The starting design is an 82-residue minibinder that lays two helices against a KilA-N DNA-binding domain-containing protein.

Target sequence: MLPDESVMSKILLIRGKRVMIDKDLAELYGIPTKRLNEQVKRNLQRFPEDFMFQLTAGEKAEVVAICDHLKRLRFSAALPYVFTEHGAVMLACILNSDRAIAVNIQIVRIFTRMREMVLTHKDILLKLDQVEKRLAGHDEQIALVFEYLKQLLAPPQEPRQKIGFLQ

Starting design: HDDEIEELEREYEELVQIYFMLMDIEMVVVMQIEEVEEDEDDDESRRRRRRLRRILRIIRRLKRRTIRRLVRVKQKLERARQ

Modelled complex:
Amino acid sequence: MLPDESVMSKILLIRGKRVMIDKDLAELYGIPTKRLNEQVKRNLQRFPEDFMFQLTAGEKAEVVAICDHLKRLRFSAALPYVFTEHGAVMLACILNSDRAIAVNIQIVRIFTRMREMVLTHKDILLKLDQVEKRLAGHDEQIALVFEYLKQLLAPPQEPRQKIGFLQ
Amino acid sequence: HDDEIEELEREYEELVQIYFMLMDIEMVVVMQIEEVEEDEDDDESRRRRRRLRRILRIIRRLKRRTIRRLVRVKQKLERARQ
Repeated sequence: MLPDESVMSKILLIRGKRVMIDKDLAELYGIPTKRLNEQVKRNLQRFPEDFMFQLTAGEKAEVVAICDHLKRLRFSAALPYVFTEHGAVMLACILNSDRAIAVNIQIVRIFTRMREMVLTHKDILLKLDQVEKRLAGHDEQIALVFEYLKQLLAPPQEPRQKIGFLQ
Repeated sequence: HDDEIEELEREYEELVQIYFMLMDIEMVVVMQIEEVEEDEDDDESRRRRRRLRRILRIIRRLKRRTIRRLVRVKQKLERARQ
């Protein structure tokens, strides 16, 4: 079973939802993607639009650009499916193997931790210094991004100053 | 050894929290990009979209760095626990 950080890196942000792509779920569940898609097709009534949806060509292109492990998808004409947490749970139920159950528990726990980490704007501002210190190495471009994020997340101020800072 | 393992476990959990924070920030930035794309297509709007997309790429790079740090800490934990 893959470590949590490997599963976490497979969670994508599409249409404001945290999702996982069919290829990655198939790998985690230990089946070919083609077999995963066949099982979904046989049980389509279990996958409403808020559980599963198909990427547009533009969304596929963005995913390919972001994720090194998915770059080979650019050579396929197929538009992949993505699954929300509930879609991944439903898929595990259909597969009903010991591996699918174990991986699904792992996925649900990761999503639960994400939901439990509801950060206020103040918490995010305090954490930004830690992120810059540990990860950015005081890169000038990254420092400018953090300053923008601090302004975006801060309580409202006199309105027109925020736009001027980034120009 | 037990002190080392506890410190590594603490670092792992802090990095997980940072990763989830970056995911939340990513969502905010994506929503800002979508809001600007609904605006008129003038030079100011195009400049704002380019800036936001640059910021988004940097956030995604930081997410990848955080994952790499998590991998390294996990490897150290596995070695220390042997």

The binder's first helix meets a largely nonpolar target surface around Met8, Leu13, Met114 and Met117, with salt bridges to Arg18, Arg113 and Arg134. Its second helix runs along target residues from Leu135 to Tyr148 and also reaches Glu5. All structures and effects described here are computed predictions, plausible but untested by experiment. Each design is compared with the template, the best design up to that point.

Methionine in place of Leu62, phenylalanine in place of Arg64 and isoleucine in place of Thr66 are together predicted to destabilize the complex. Leu62 sits among the target's Leu135, Ile142 and Phe146, whereas methionine keeps only Ile142. The other new side chains contribute little contact. Poorer filling of this nonpolar patch is a plausible cause, though the edits are not separated.

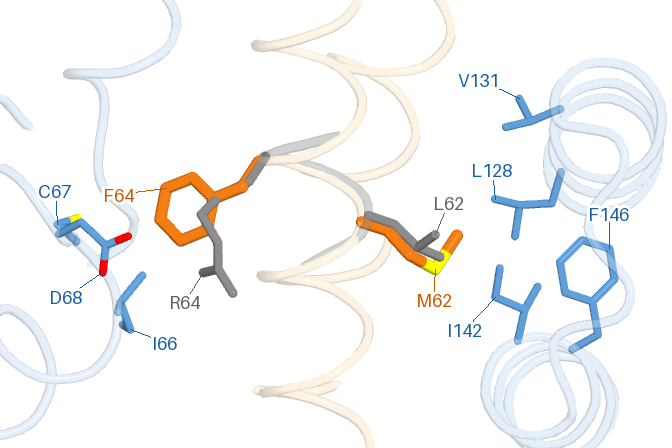
Methionine 62 and phenylalanine 64 near target Ile66, Asp68, Ile142 and Phe146, with old side chains gray, new ones orange and target residues blue. Each close-up shows one of several predicted models, with close polar atoms joined by dashes; the text follows the consensus of the predictions, so the two can differ.

Aspartate in place of Tyr19 is also predicted to destabilize the complex. The tyrosine lies against target Met8 and hydrogen-bonds to its backbone. Aspartate still touches Met8 but loses that bond, and a small charged group probably suits this greasy surface less than a ring does.

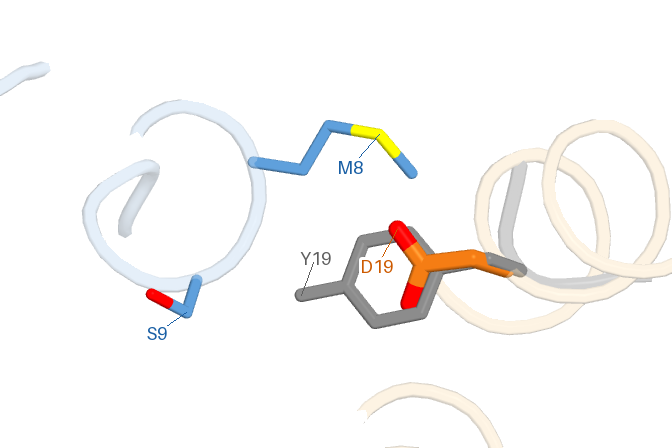
Aspartate in place of Tyr19, beside target Met8 and Ser9.

Glutamine in place of Glu26 leaves predicted stability about the same. Both side chains rest against target Leu13, which suggests that the charge matters little. The starting design remains the template.

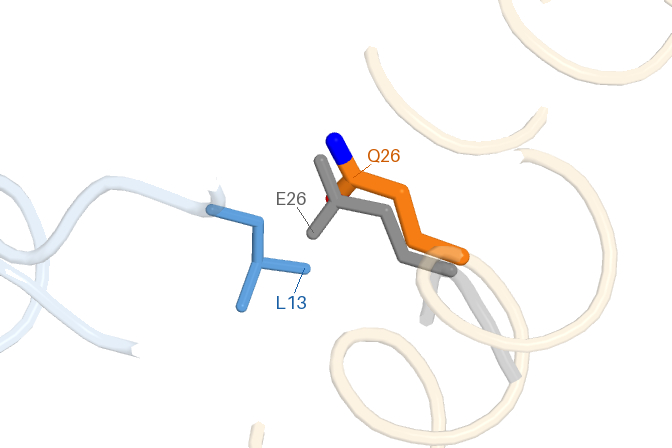
Glutamine in place of Glu26, beside target Leu13.

A design with aspartate in place of Glu11, methionine in place of Phe20 and valine in place of Ile67 is predicted to destabilize the complex severely. It cannot be placed reliably on the target, so its contacts are unknown. In the template, Phe20 nestles among target Met8, Arg113, Met114 and Met117, making loss of its ring a reasonable but unproven suspect.

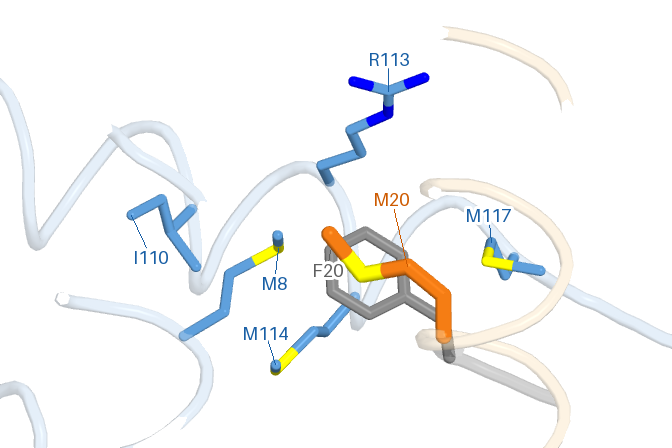
Methionine in place of Phe20, with target Met8, Arg113, Met114 and Met117.

With valine in place of Arg60, the complex is predicted to be destabilized. Valine preserves the contact with target Ile66 but cannot form arginine's salt bridge to Glu62, so length or positive charge may be useful here.

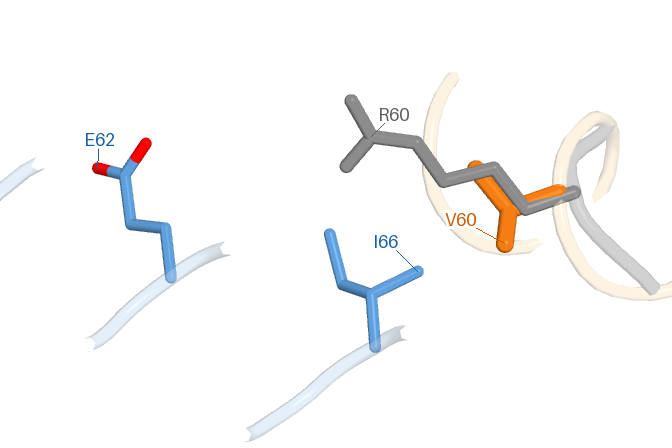
Valine in place of Arg60, near target Glu62 and Ile66.

Histidine in place of Tyr12, phenylalanine in place of Met21 and tryptophan in place of Glu26 are predicted to destabilize the complex strongly. Histidine keeps the hydrogen bond to target Glu5, phenylalanine adds Ile124 and Leu128, and tryptophan reaches Ile66. Elsewhere, however, the binder's Gln17, Val30 and Arg60 lose interactions. The bulky rings may disturb the surrounding fit.

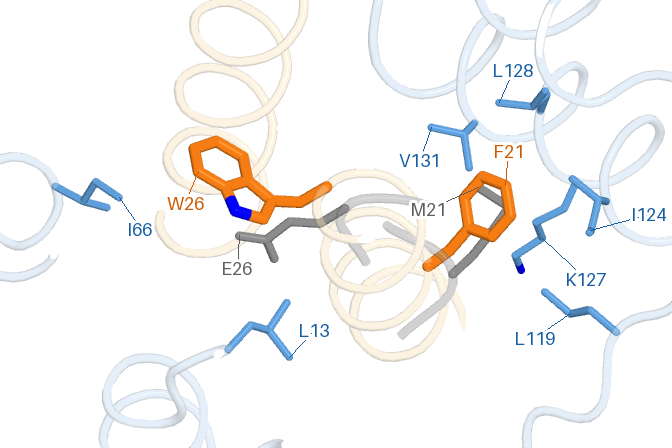
Phenylalanine 21 and tryptophan 26 with target Leu13, Ile66, Ile124 and Leu128.

Phenylalanine in place of Tyr12 is predicted to destabilize the complex. The ring touches target Glu5 but lacks the hydroxyl that hydrogen-bonds to it, and the second helix loses contacts with target Ile142 and Tyr148. A hydrogen-bond donor appears useful beside this carboxylate.

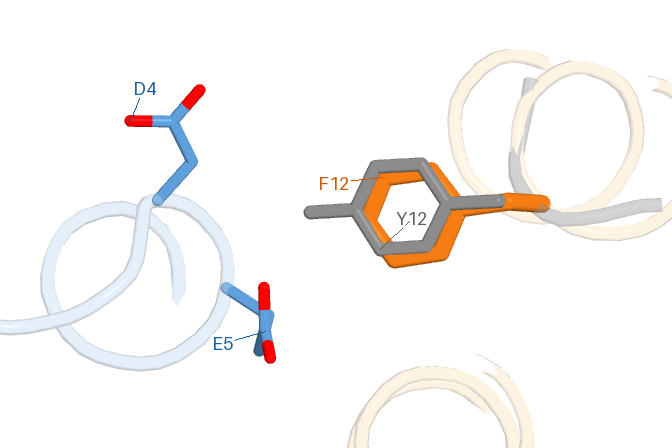
Phenylalanine in place of Tyr12, near target Asp4 and Glu5.

Tryptophan in place of Lys74 makes no appreciable difference to predicted stability and is not kept. It trades a salt bridge with target Glu5 for contact with Pro3, while the binder's Tyr12 gains backbone hydrogen bonds nearby and Tyr19 loses its own. These changes may offset one another.

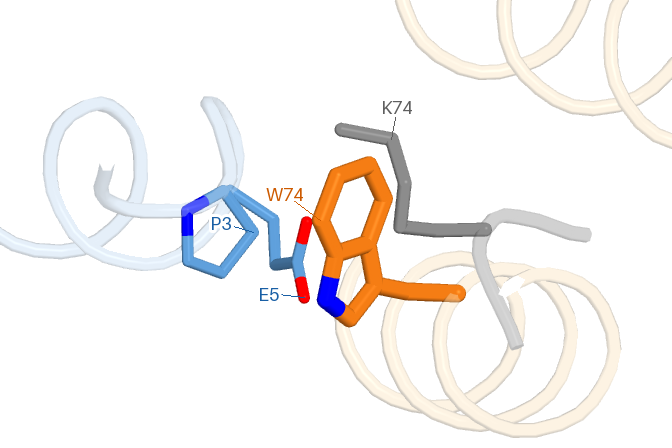
Tryptophan in place of Lys74, beside target Pro3 and Glu5.

Aspartate in place of Ile18 is predicted to stabilize the complex. Isoleucine offers only nonpolar contact with target Val131. Aspartate retains that contact and forms a salt bridge with Arg134, the likely source of the gain. The binder's Phe20 and Met21 also pick up target Ile110 and Leu128, respectively. This design becomes the template.

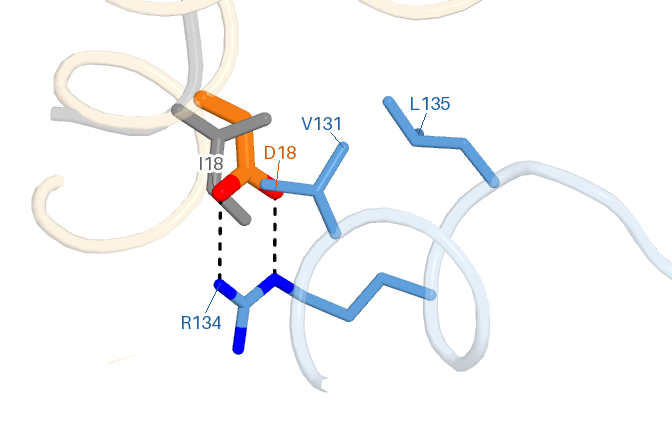
Aspartate in place of Ile18, with target Val131, Arg134 and Leu135.

Arginine in place of Lys74 leaves the complex about as stable in the prediction. It preserves the salt bridge to target Glu5 and adds contact with Pro3, to no evident benefit. The template keeps its lysine.

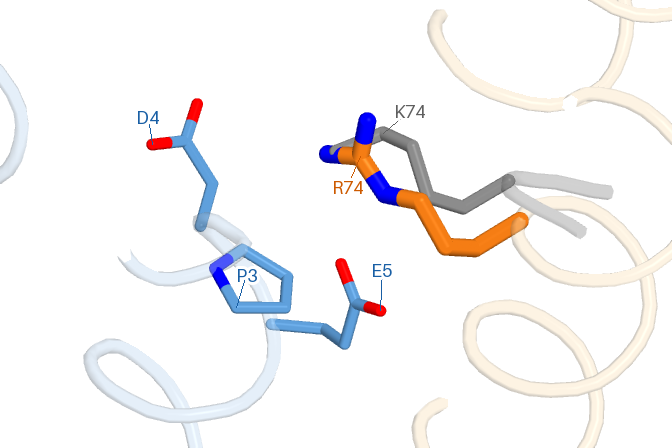
Arginine in place of Lys74, near target Pro3 and Glu5.

Combining arginine in place of Glu13, glutamate in place of Asp18 and tyrosine in place of Ile25 is predicted to destabilize the complex. The charge reversal removes a salt bridge to target Arg113 and may introduce repulsion. Glutamate still pairs with target Arg134. Tyrosine reaches target Leu128 as well as Leu149, but the binder's Met21 loses Leu119 and Leu128, perhaps through crowding.

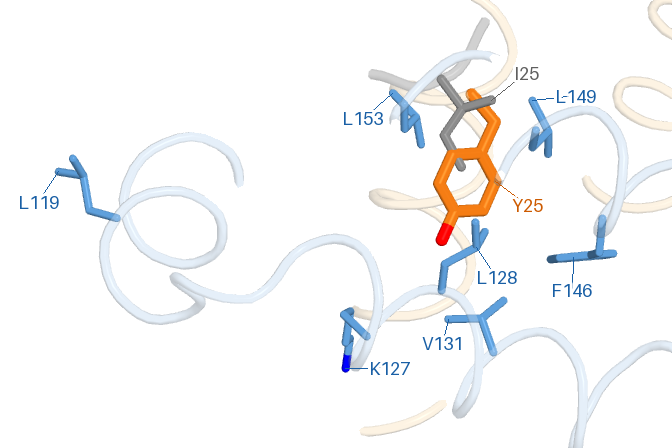
Tyrosine in place of Ile25, among target Leu119, Leu128 and Leu149.

Phenylalanine in place of Ile67 is predicted to destabilize the complex greatly. Isoleucine rests against target Ser9, and the ring extends to Glu5 as well. Salt bridges from the binder's Lys74 to Glu5 and from its Glu14 to Arg134 disappear, suggesting that the larger side chain shifts the binder.

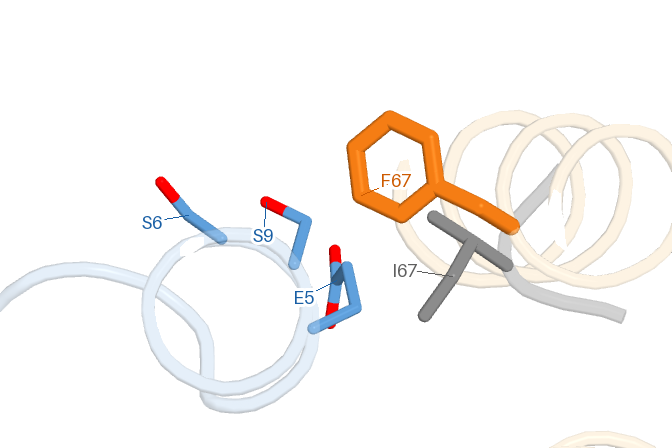
Phenylalanine in place of Ile67, beside target Glu5, Ser6 and Ser9.

A large destabilization is likewise predicted for histidine in place of Tyr12, glutamate in place of Arg60 and histidine in place of Ile67. His12 still hydrogen-bonds to target Glu5, and Glu60 still touches Ile66, though it brings negative charge near target Glu62. His67 bonds to the backbone of Glu5, but the binder's Lys74 again loses its salt bridge. This fits a poor tolerance for rings at position 67 without isolating it.

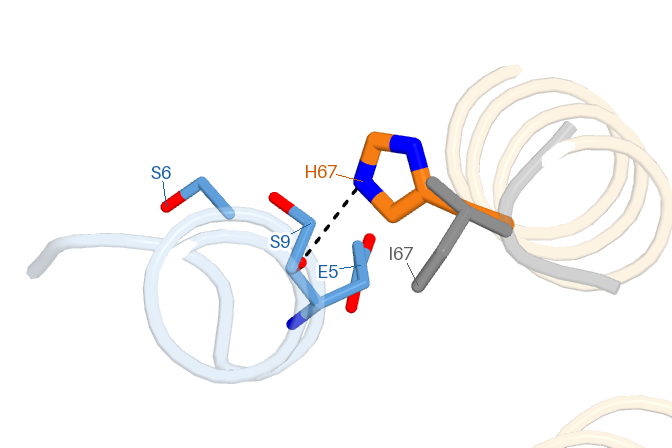
Histidine in place of Ile67, beside target Glu5, Ser6 and Ser9.

Alanine in place of Val16, isoleucine in place of Met21 and proline in place of Glu26 are predicted to destabilize the complex sharply. Alanine only grazes target Met8, and isoleucine, though it touches Lys127 and Val131, misses methionine's partners Leu119, Ile124 and Leu128. Proline moves from target Leu13 to Ile66 and, lacking a backbone amide hydrogen, may distort the helix.

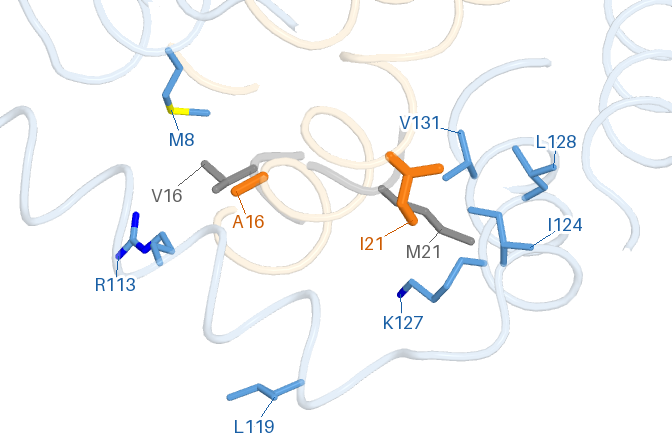
Isoleucine 21 and alanine 16 with target Met8, Leu119, Ile124 and Leu128.

With tryptophan in place of Glu14, aspartate in place of Met23 and isoleucine in place of Glu26, the complex is predicted to be heavily destabilized. Tryptophan forfeits a salt bridge to target Arg134, and isoleucine scarcely reaches Leu13. Aspartate pairs with target Arg18 but gives up methionine's contacts with Ile11 and Met114. The new ion pair apparently cannot repay the combined losses.

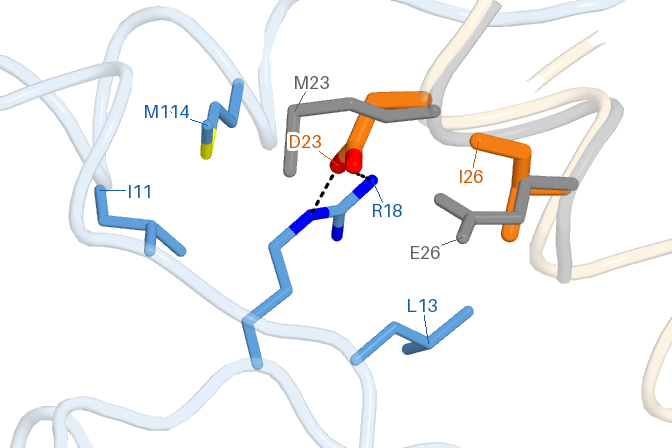
Aspartate 23 and isoleucine 26 with target Ile11, Leu13, Arg18 and Met114.

Methionine in place of Leu52, with glycine in place of both Arg60 and Arg65, is predicted to destabilize the complex. Contact with target Tyr148 fades at position 52, position 60 loses Ile66, and position 65 loses its hydrogen bond to the Leu135 backbone. Glycine may also loosen the helix.

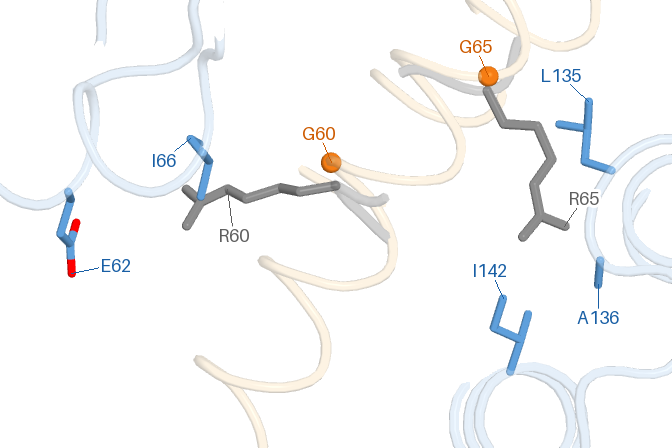
Glycines in place of Arg60 and Arg65, with target Glu62, Ile66 and Leu135.

Tryptophan in place of Tyr19, phenylalanine in place of Met23 and glutamate in place of Met27 are jointly predicted to stabilize the complex. Tryptophan extends from target Met8 to Met114, and phenylalanine adds Leu12 and Leu13 to methionine's contacts with Ile11, Arg18 and Met114. Glutamate stays against target Leu13 and gains a salt bridge to Arg18. Broader nonpolar coverage and charge pairing may both contribute, and all three edits enter the template.

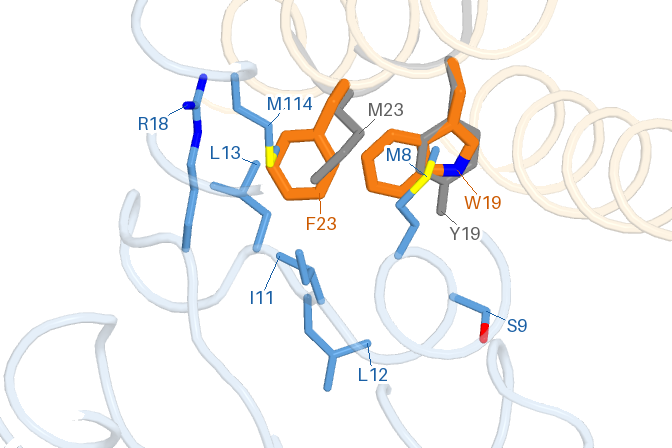
Tryptophan 19 and phenylalanine 23 with target Met8, Ile11, Leu12, Leu13 and Met114.

Glutamate in place of Asp24, lysine in place of Arg64 and arginine in place of Lys74 are also predicted to stabilize the complex, and are carried forward. Glutamate keeps the salt bridge to target Arg18 and lies against Leu119 instead of hydrogen-bonding to its backbone. Lysine retains a bond to the target's Ile66 backbone and adds a salt bridge to Asp68. Arginine touches target Pro3 and restores a salt bridge to Glu5 that this template lacks. It was neutral alone in an earlier template, so its share is uncertain.

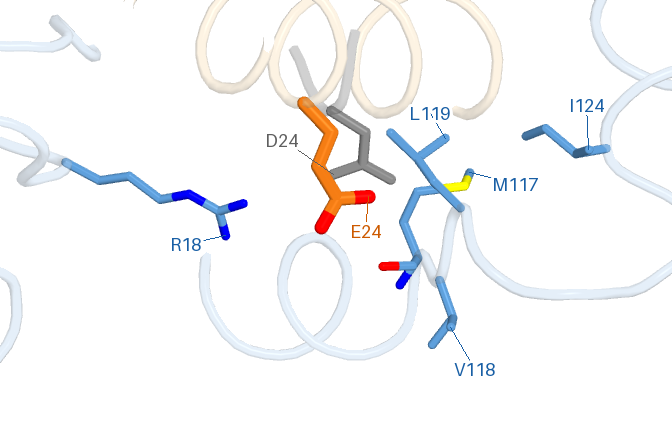
Glutamate in place of Asp24, with target Arg18, Met117 and Leu119.

This design is the best overall. Its modelled interface is confidently placed, and its complex is predicted to be far more stable than the starting one.

Final design: HDDEIEELEREYEELVQDWFMLFEIEEVVVMQIEEVEEDEDDDESRRRRRRLRRILRIIRRLKKRTIRRLVRVRQKLERARQ

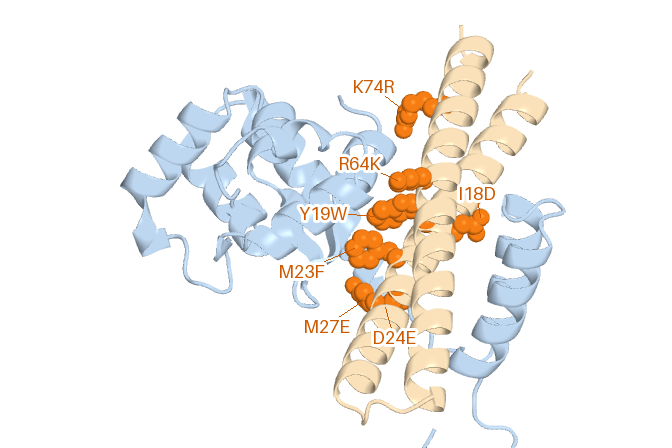
The final complex, with the target pale blue, the binder pale orange and side chains that differ from the start as orange spheres.

For this target, the predictions favor a nonpolar core on the binder's first helix: aromatic residues at 19, 20 and 23 over the target surface around Met8, Leu13 and Met114, and methionine at 21 reaching Leu119, Ile124 and Leu128. Acidic residues border it, with positions 13, 14 and 18 serving target Arg113 and Arg134, and 24 and 27 serving Arg18. Tyrosine at 12 supplies a hydrogen bond to target Glu5. On the second helix, they favor leucine at 62, isoleucine at 67, and basic residues at 60 and 64 facing target Glu62 and Asp68, while position 74 is tolerant.

Single edits support the choices at 12, 18, 19, 60 and 67 most directly, and the others rest on combined edits or modelled contacts. The predictions argue against acids at 19 or 23, rings at 67, a positive charge at 13, and proline or glycine within the helices. Added contacts appear to help little when they displace neighboring interactions.